# Mutating a nanobody against an MmcQ/YjbR family protein

The target, an MmcQ/YjbR family DNA-binding protein from Oxalobacteraceae: MKIQQAKALCRSLPGATEDVKWESTLVFSVGGKMFAATDNGHHARRLSLKVDDDLFLGLTGRDGIIPAPYLARAKWIRIEDIQTVSDAELIDLIKRAHQLILHKLSKKLQREILGDAQA

The starting nanobody (VHH): DVQLVESGGGLVQAGGSLRLSCAASGFTVSDYSMYWGRQAPGKGREWVSGITWKDGITAYASSVKGRFTISRDNAKNTLYLQMNNLKPEDTALYYCAKNGGTKGDYRVYWGQGTQVTVSS

In silico complex, binder last:
Amino acid sequence: MKIQQAKALCRSLPGATEDVKWESTLVFSVGGKMFAATDNGHHARRLSLKVDDDLFLGLTGRDGIIPAPYLARAKWIRIEDIQTVSDAELIDLIKRAHQLILHKLSKKLQREILGDAQA
Amino acid sequence: DVQLVESGGGLVQAGGSLRLSCAASGFTVSDYSMYWGRQAPGKGREWVSGITWKDGITAYASSVKGRFTISRDNAKNTLYLQMNNLKPEDTALYYCAKNGGTKGDYRVYWGQGTQVTVSS
């Protein structure tokens, strides 16, 4: 998967917002809390993501995946080149990152983001 | 007022196809990231496919990639989901949604949904 497809996935997840921070970092958030970050450019290759706490060690043991700088204690990983991860796995990791952060929001905010159309 | 009205659902045999439509009013579909979601009986909500504002870059869940195609017609202010090679596990209430924007606006608008039932 190329970075523009990964960014499109992040942008289209329920309630996702984005902002450029520190001049060059594109950050994706839900409910004001970050779930993904990458370089702001068409040639970016790396992606940082929130992951499940119990998967962190296994993921960071793989070649090309490290604890995200400044976010390792929060159990974020950085994939140094997203094209080395299968499309199916990357899609699932991004969706899970969004879900993990969404589920930490207040119940009120979760309902505002997810809507009532399914009730 | 923002409104989203889905149509095109129904009963279809496995391997068949359906095209869902989402007629939008109160906003321009190309100005917002939009997505299709679904909810099967007894399961949580699932994001299916999204399309980004302006440039229209698309994204898909692993379970539907290669079978479903999201698109939009800006002249008709309408979002579509073409569903091919349907499977019984695709049975769900399908709904379209509009994200709030790029900065701090978390509000999501959902349609009422259209039922898709895939028989084996």

Residues are numbered sequentially along each chain, not by an antibody scheme. Every structure and every verdict on binding came from prediction, not measurement.

The site centered on the target's helix and loop from Ala8 to Gly15. The binder's CDR2 lay against the helix, framework Trp47 covered the turn into the loop, and CDR3 reached toward target Gly31, Gly32 and Ile113. At the edge, binder Lys65 formed a salt bridge with target Asp87.

## Ile57Met, Tyr106Trp and Val108Leu

The first mutant had methionine in place of Ile57 in CDR2, with tryptophan in place of Tyr106 and leucine in place of Val108 in CDR3. Ile57 had touched target Ala8, and Val108 target Ile113. Tyr106 had lain among target Thr17, Gly31, Gly32, Leu109 and Ile113, hydrogen-bonding to the Gly32 backbone.

The combination was predicted to be severely damaging. No reliable pose emerged, and no single mutation could be blamed.

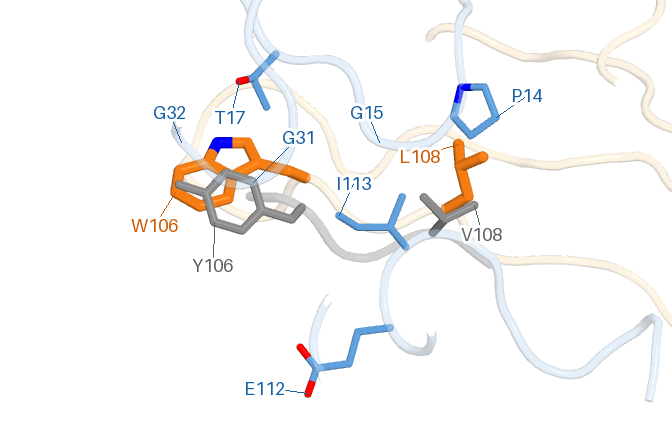
Tyr106Trp and Val108Leu overlaid on the earlier pose near target Gly32 and Ile113, with old side chains gray, new ones orange and target residues blue. Dashes in these pictures mark polar contacts in a single prediction; a bond that most other predictions lack is treated as absent in the text.

## Asn99Ala and Tyr106Trp

Tryptophan in place of Tyr106 was next paired with alanine in place of Asn99, a CDR3 residue that had hydrogen-bonded to the backbone of target Arg11, Leu13 and Gly15.

The pair was computed to be strongly unfavorable, leaving the binder's placement uncertain. Alanine has no amide to make those bonds, a plausible cost, though the larger ring may also have contributed.

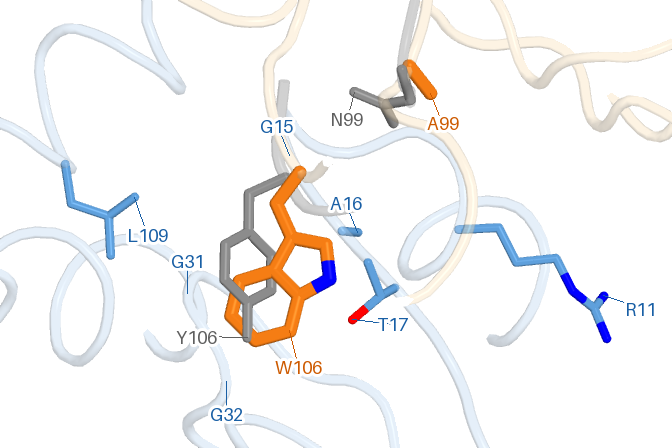
Asn99Ala and Tyr106Trp on the earlier pose, beside target Arg11, Gly15 and Gly32.

## Thr52Ile and Thr102Arg

This mutant carried isoleucine in place of Thr52 and arginine in place of Thr102. In CDR2, Thr52 had rested on target Ala8 and Arg11, while Thr102 in CDR3 had grazed target Thr17 and Glu18.

The mutations were predicted to be highly damaging and gave no dependable pose. Crowding against the helix was one possible cause, and the long arginine another.

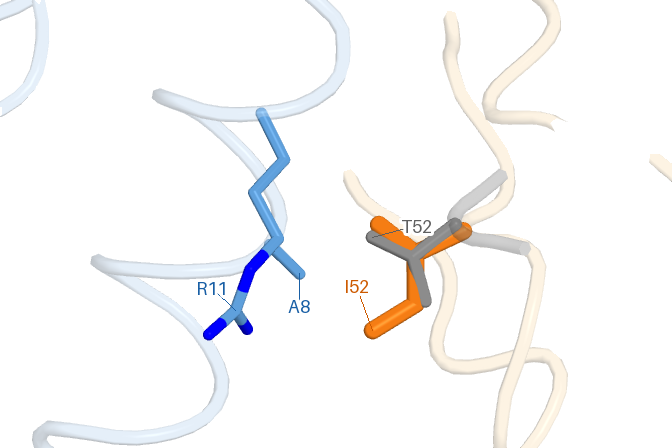
Thr52Ile beside target Ala8 and Arg11.

## Ile57Asp and Thr102Ser

Aspartate went in place of Ile57, the neighbor of target Ala8, and serine in place of Thr102, near target Thr17 and Glu18.

The result was computed to be unfavorable. Asp57 only brushed target Gln4 and Ala8, and Ser102 target Thr17. Binder Trp47 lost its packing against target Ser12, as did binder Trp53 against target Glu18. A carboxylate probably made a poor partner for alanine's methyl group.

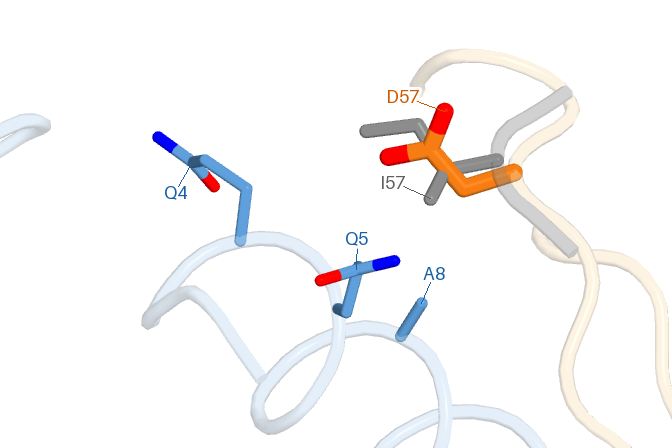
Ile57Asp near target Gln4, Gln5 and Ala8.

## Asn99Ala, Tyr106Trp and Val108Leu

Alanine in place of Asn99, tryptophan in place of Tyr106 and leucine in place of Val108 altered the CDR3 contacts around target Gly15, Gly32 and Ile113.

Together they were predicted to be very damaging. Without a trustworthy pose, contacts could not explain the loss.

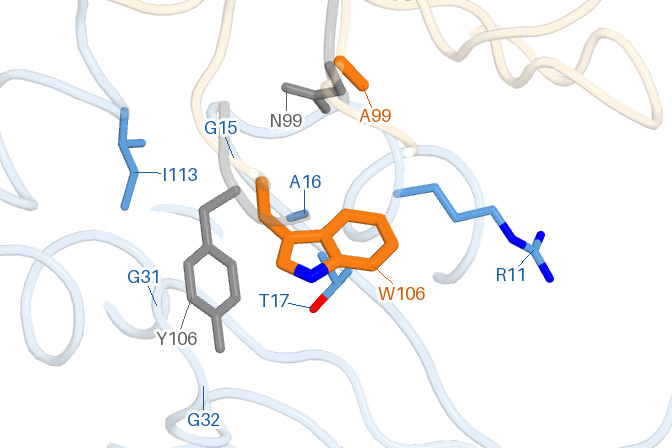
Asn99Ala and Tyr106Trp superimposed on the earlier pose, with target Arg11, Gly32 and Ile113.

## Tyr35Ser and Thr52Phe

Serine in place of Tyr35 accompanied phenylalanine in place of Thr52. The CDR1 tyrosine had leaned on target Pro14, and the threonine on target Ala8 and Arg11.

This mutant was computed to be markedly unfavorable and could not be placed with confidence. Aromatic rings pack well against proline, so losing one may have hurt, as may adding bulk beside the helix.

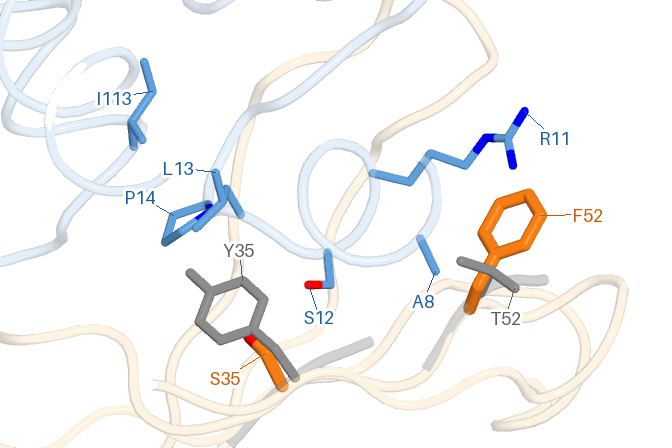
Tyr35Ser and Thr52Phe with target Ala8, Arg11 and Pro14.

## Val108Leu

Leucine in place of Val108, which had touched target Ile113, was tested alone.

That one mutation was predicted to be severely damaging, with no credible pose. The position seemed to need valine's compact, beta-branched shape. Leucine could therefore have accounted for both earlier mutants containing it.

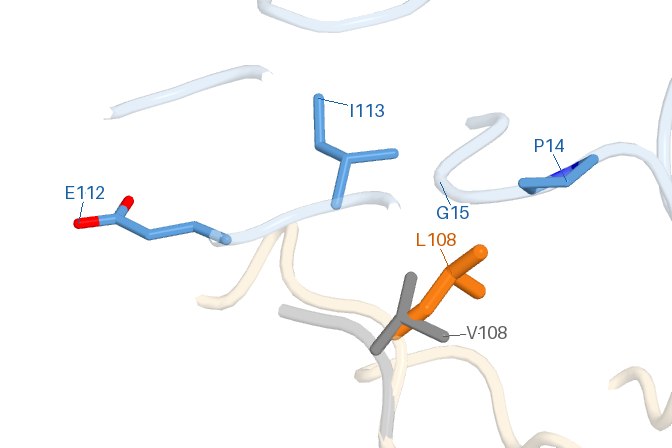
Val108Leu on the earlier pose, near target Pro14, Glu112 and Ile113.

## Ser33Ala, Thr52Val and Thr102Ser

The still unchanged starting design received alanine in place of Ser33, valine in place of Thr52 and serine in place of Thr102. Ser33 in CDR1 had skimmed target Arg11 and Ser12. Thr52 had met target Ala8 and Arg11, and Thr102 had just reached target Thr17 and Glu18.

The set was computed to be favorable and became the working design. Ala33 and Val52 kept the same contacts, Ser102 formed a backbone-to-backbone hydrogen bond with target Glu18, and binder Ile57 reached target Gln4. Valine, threonine-sized but nonpolar, may have suited the helix surface, although no mutation was isolated.

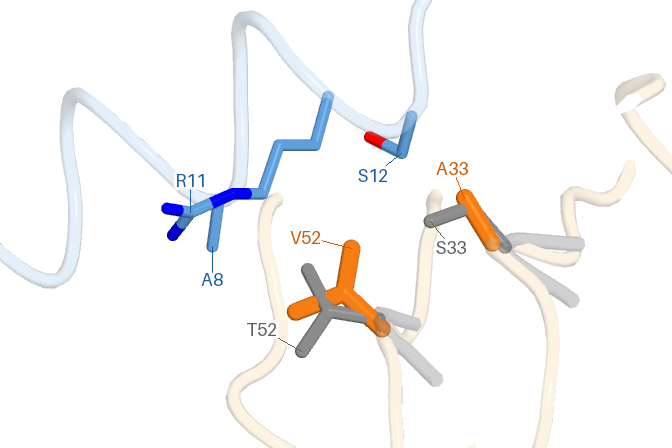
Thr52Val and Ser33Ala against target Ala8, Arg11 and Ser12.

## Val29Ile and Gly104Phe

Isoleucine in place of Val29 came with phenylalanine in place of Gly104. The CDR1 valine had made no lasting target contact, and the CDR3 glycine had grazed target Thr17.

Predicted to be advantageous together, both were carried forward. Neither new residue touched the target steadily. Binder Tyr35, Tyr95 and Val108 gained contacts with target Ser12, Ala117 and Pro14, respectively, while binder Ile57, Tyr106 and Trp110 lost those with target Gln4, Ile113 and Gly115. The contacts offered no clear explanation, though loop shape may have changed.

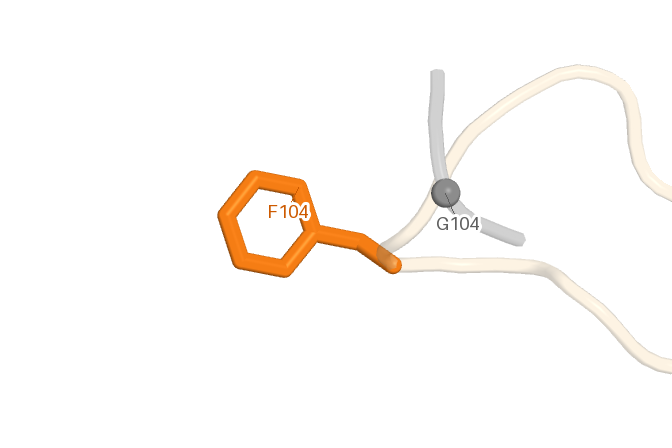
Gly104Phe, with the previous binder laid onto the new pose and no target residue close enough to draw.

## Gly50Thr

Threonine was put in place of Gly50, a CDR2 residue in faint contact with target Ser12.

The change was computed to be strongly unfavorable, and no convincing pose remained. There was probably too little room for a branched side chain.

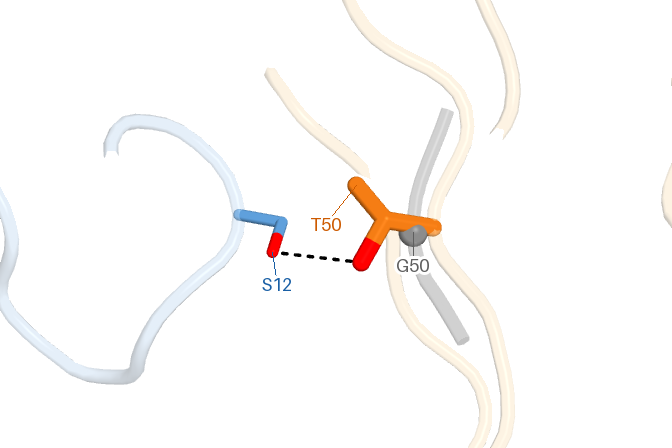
Gly50Thr next to target Ser12.

## Gly100Pro

This mutant had proline in place of Gly100, a CDR3 residue without a stable target contact.

Proline was predicted to be advantageous and joined the working design. It packed against target Gly15 and Thr17, and its backbone hydrogen-bonded to target Arg11. Binder Ala33 settled against that arginine, while binder Trp53 shifted from it to target Lys7 and Ala8. Binder Tyr35 lost target Ser12, and binder Ser62 its bond to target Asp92. The added packing and a stiffer loop likely outweighed these losses.

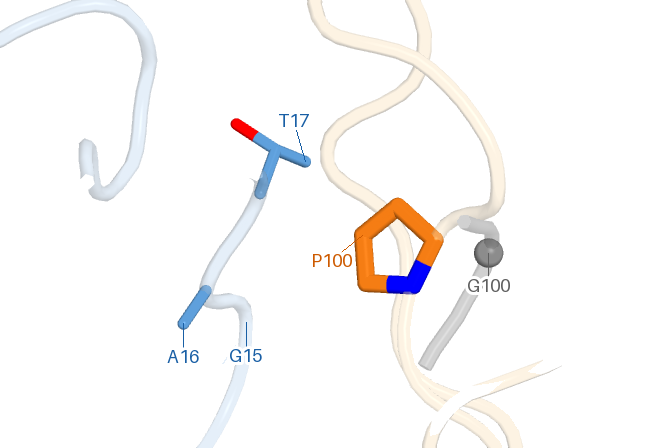
Gly100Pro beside target Gly15, Ala16 and Thr17.

## Val52Leu, Tyr106Asn and Arg107Tyr

Leucine went in place of Val52, asparagine in place of Tyr106 and tyrosine in place of Arg107. The valine had contacted target Ala8, Arg11 and Ser12, and Tyr106 target Gly31, Gly32 and Leu109. The arginine had brushed target Glu112.

The trio was predicted to be highly damaging, with no reliable pose. Excess bulk at position 52 and the missing ring at 106 were both plausible causes.

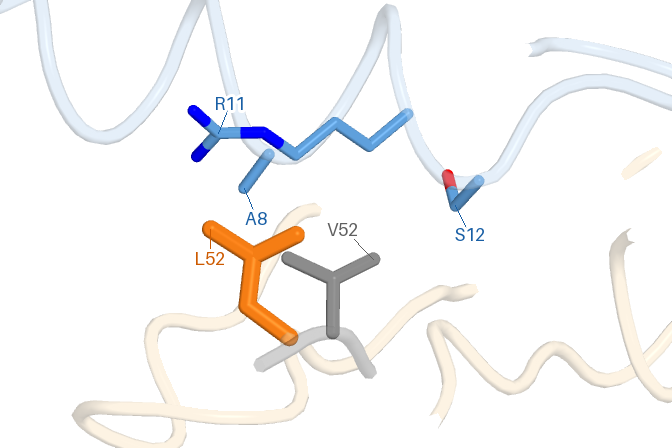
Val52Leu with target Ala8, Arg11 and Ser12.

## Tyr106Phe

Phenylalanine in place of Tyr106 removed the hydroxyl from the ring lying on target Gly31, Gly32 and Leu109.

The mutation was predicted to be tolerated, with essentially no change, and the working design kept tyrosine. Phe106 held the same contacts, and binder Trp53 regained target Arg11. The hydroxyl appeared dispensable, probably because the ring did the packing on the flat glycine surface.

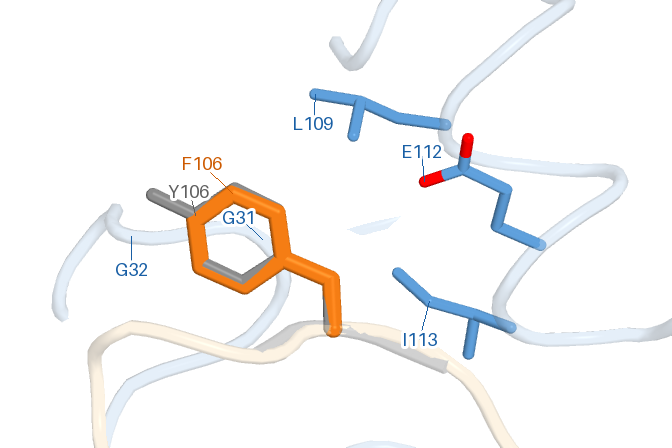
Tyr106Phe against target Gly31, Gly32 and Leu109.

## Ala33Trp and Lys103His

Tryptophan in place of Ala33 was combined with histidine in place of Lys103. The alanine had touched target Arg11, and the CDR3 lysine had formed a salt bridge with target Asp19.

This pairing was computed to be very unfavorable. Trp33 reached target Arg11, Thr17 and Glu18, but His103 merely skimmed target Thr17. Binder Val52 and Trp53 also lost helix contacts. The broken salt bridge, displacement of CDR2, or both may have outweighed the new packing.

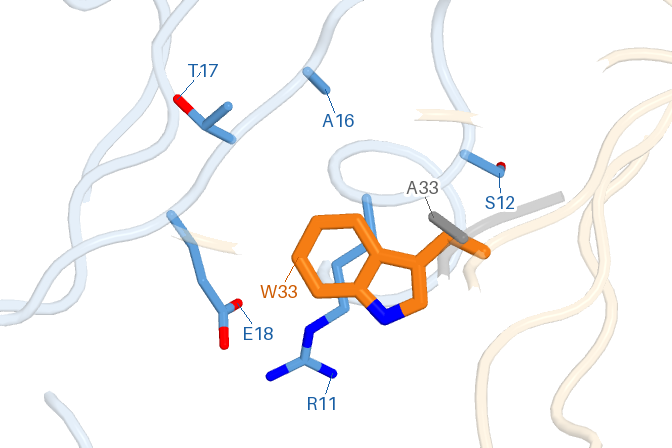
Ala33Trp among target Arg11, Thr17 and Glu18.

## Pro100Gly, Lys103Glu and Val108Leu

Glycine returned in place of Pro100, with glutamate in place of Lys103 and leucine in place of Val108. The proline had met target Arg11, Gly15 and Thr17, and the lysine target Asp19. The valine had touched target Ile113 and shared a backbone hydrogen bond with target Glu112.

The mutant was predicted to be severely damaging. The binder adopted a different pose in which none of the three made steady contact. Glycine and leucine had each fared worse in single comparisons, and glutamate may have repelled target Asp19.

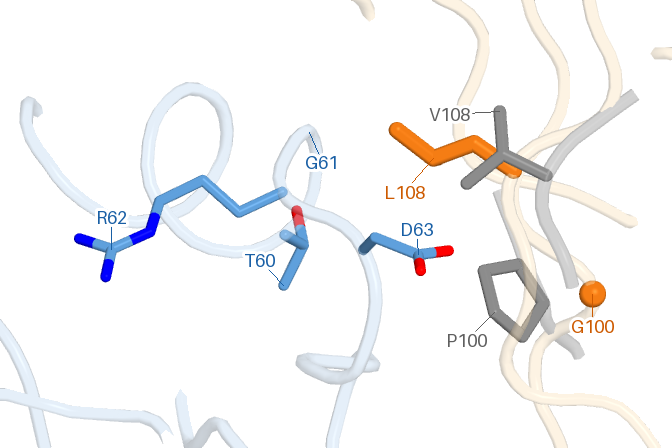
Val108Leu and Pro100Gly, with the previous binder laid onto the new pose near target Thr60 to Asp63.

## Pro100Glu and Tyr106Gly

Glutamate in place of Pro100 and glycine in place of Tyr106 changed the residues covering target Gly15 and Thr17, and target Gly31, Gly32 and Leu109.

The outcome was computed to be strongly unfavorable. Glu100 found no lasting partner, and Gly106 only grazed target Gly15, Thr17 and Ile113. Binder Ala33 lost target Arg11, while binder Trp53 moved back to it from target Lys7 and Ala8. Removing both rings probably cost packing and loop rigidity.

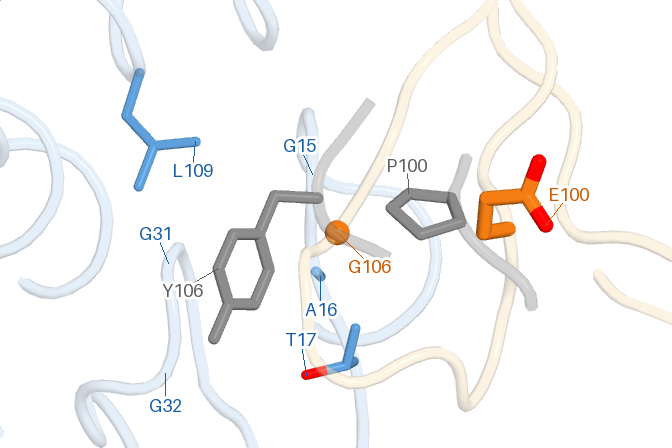
Pro100Glu and Tyr106Gly near target Gly15, Thr17 and Gly32.

## The resulting design and the target's preferences

The best design overall: DVQLVESGGGLVQAGGSLRLSCAASGFTISDYAMYWGRQAPGKGREWVSGIVWKDGITAYASSVKGRFTISRDNAKNTLYLQMNNLKPEDTALYYCAKNPGSKFDYRVYWGQGTQVTVSS

It carried Val29Ile, Ser33Ala, Thr52Val, Gly100Pro, Thr102Ser and Gly104Phe. Its interface was confidently modelled and computed to be far more favorable than the starting one.

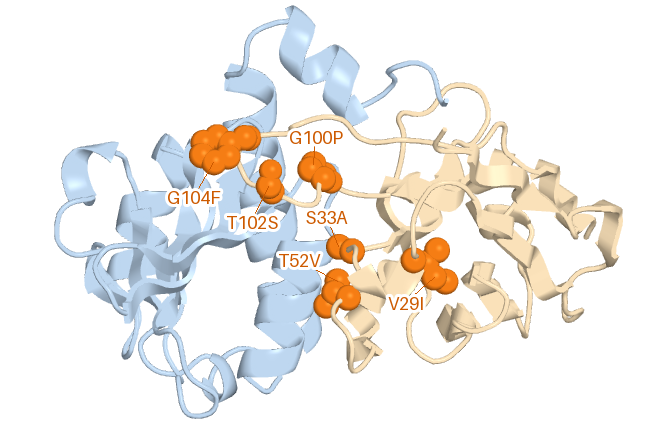
The final complex, with the target pale blue, the binder pale orange and the mutated side chains as orange spheres.

The predictions favored a binder that gripped the target's exposed backbone from Arg11 to Gly15 through Trp47 and the Asn99 amide, with Tyr35 against target Pro14. In CDR3 they favored proline at 100, valine at 108, and tyrosine or phenylalanine at 106, each supported by a single mutation. Binder Lys65 and Lys103 paired with target Asp87 and Asp19, and binder Trp53 and Trp110 added packing, but none of these was tested alone.

Facing the target helix, the predictions favored small binder residues: glycine at 50 and, less certainly, alanine at 33 and valine at 52. The clearest things to avoid were threonine at 50 and leucine at 108. Combined mutants also argued against bulk at 33 or 52, aspartate at 57, and giving up Asn99, Lys103 or the single ring at 106.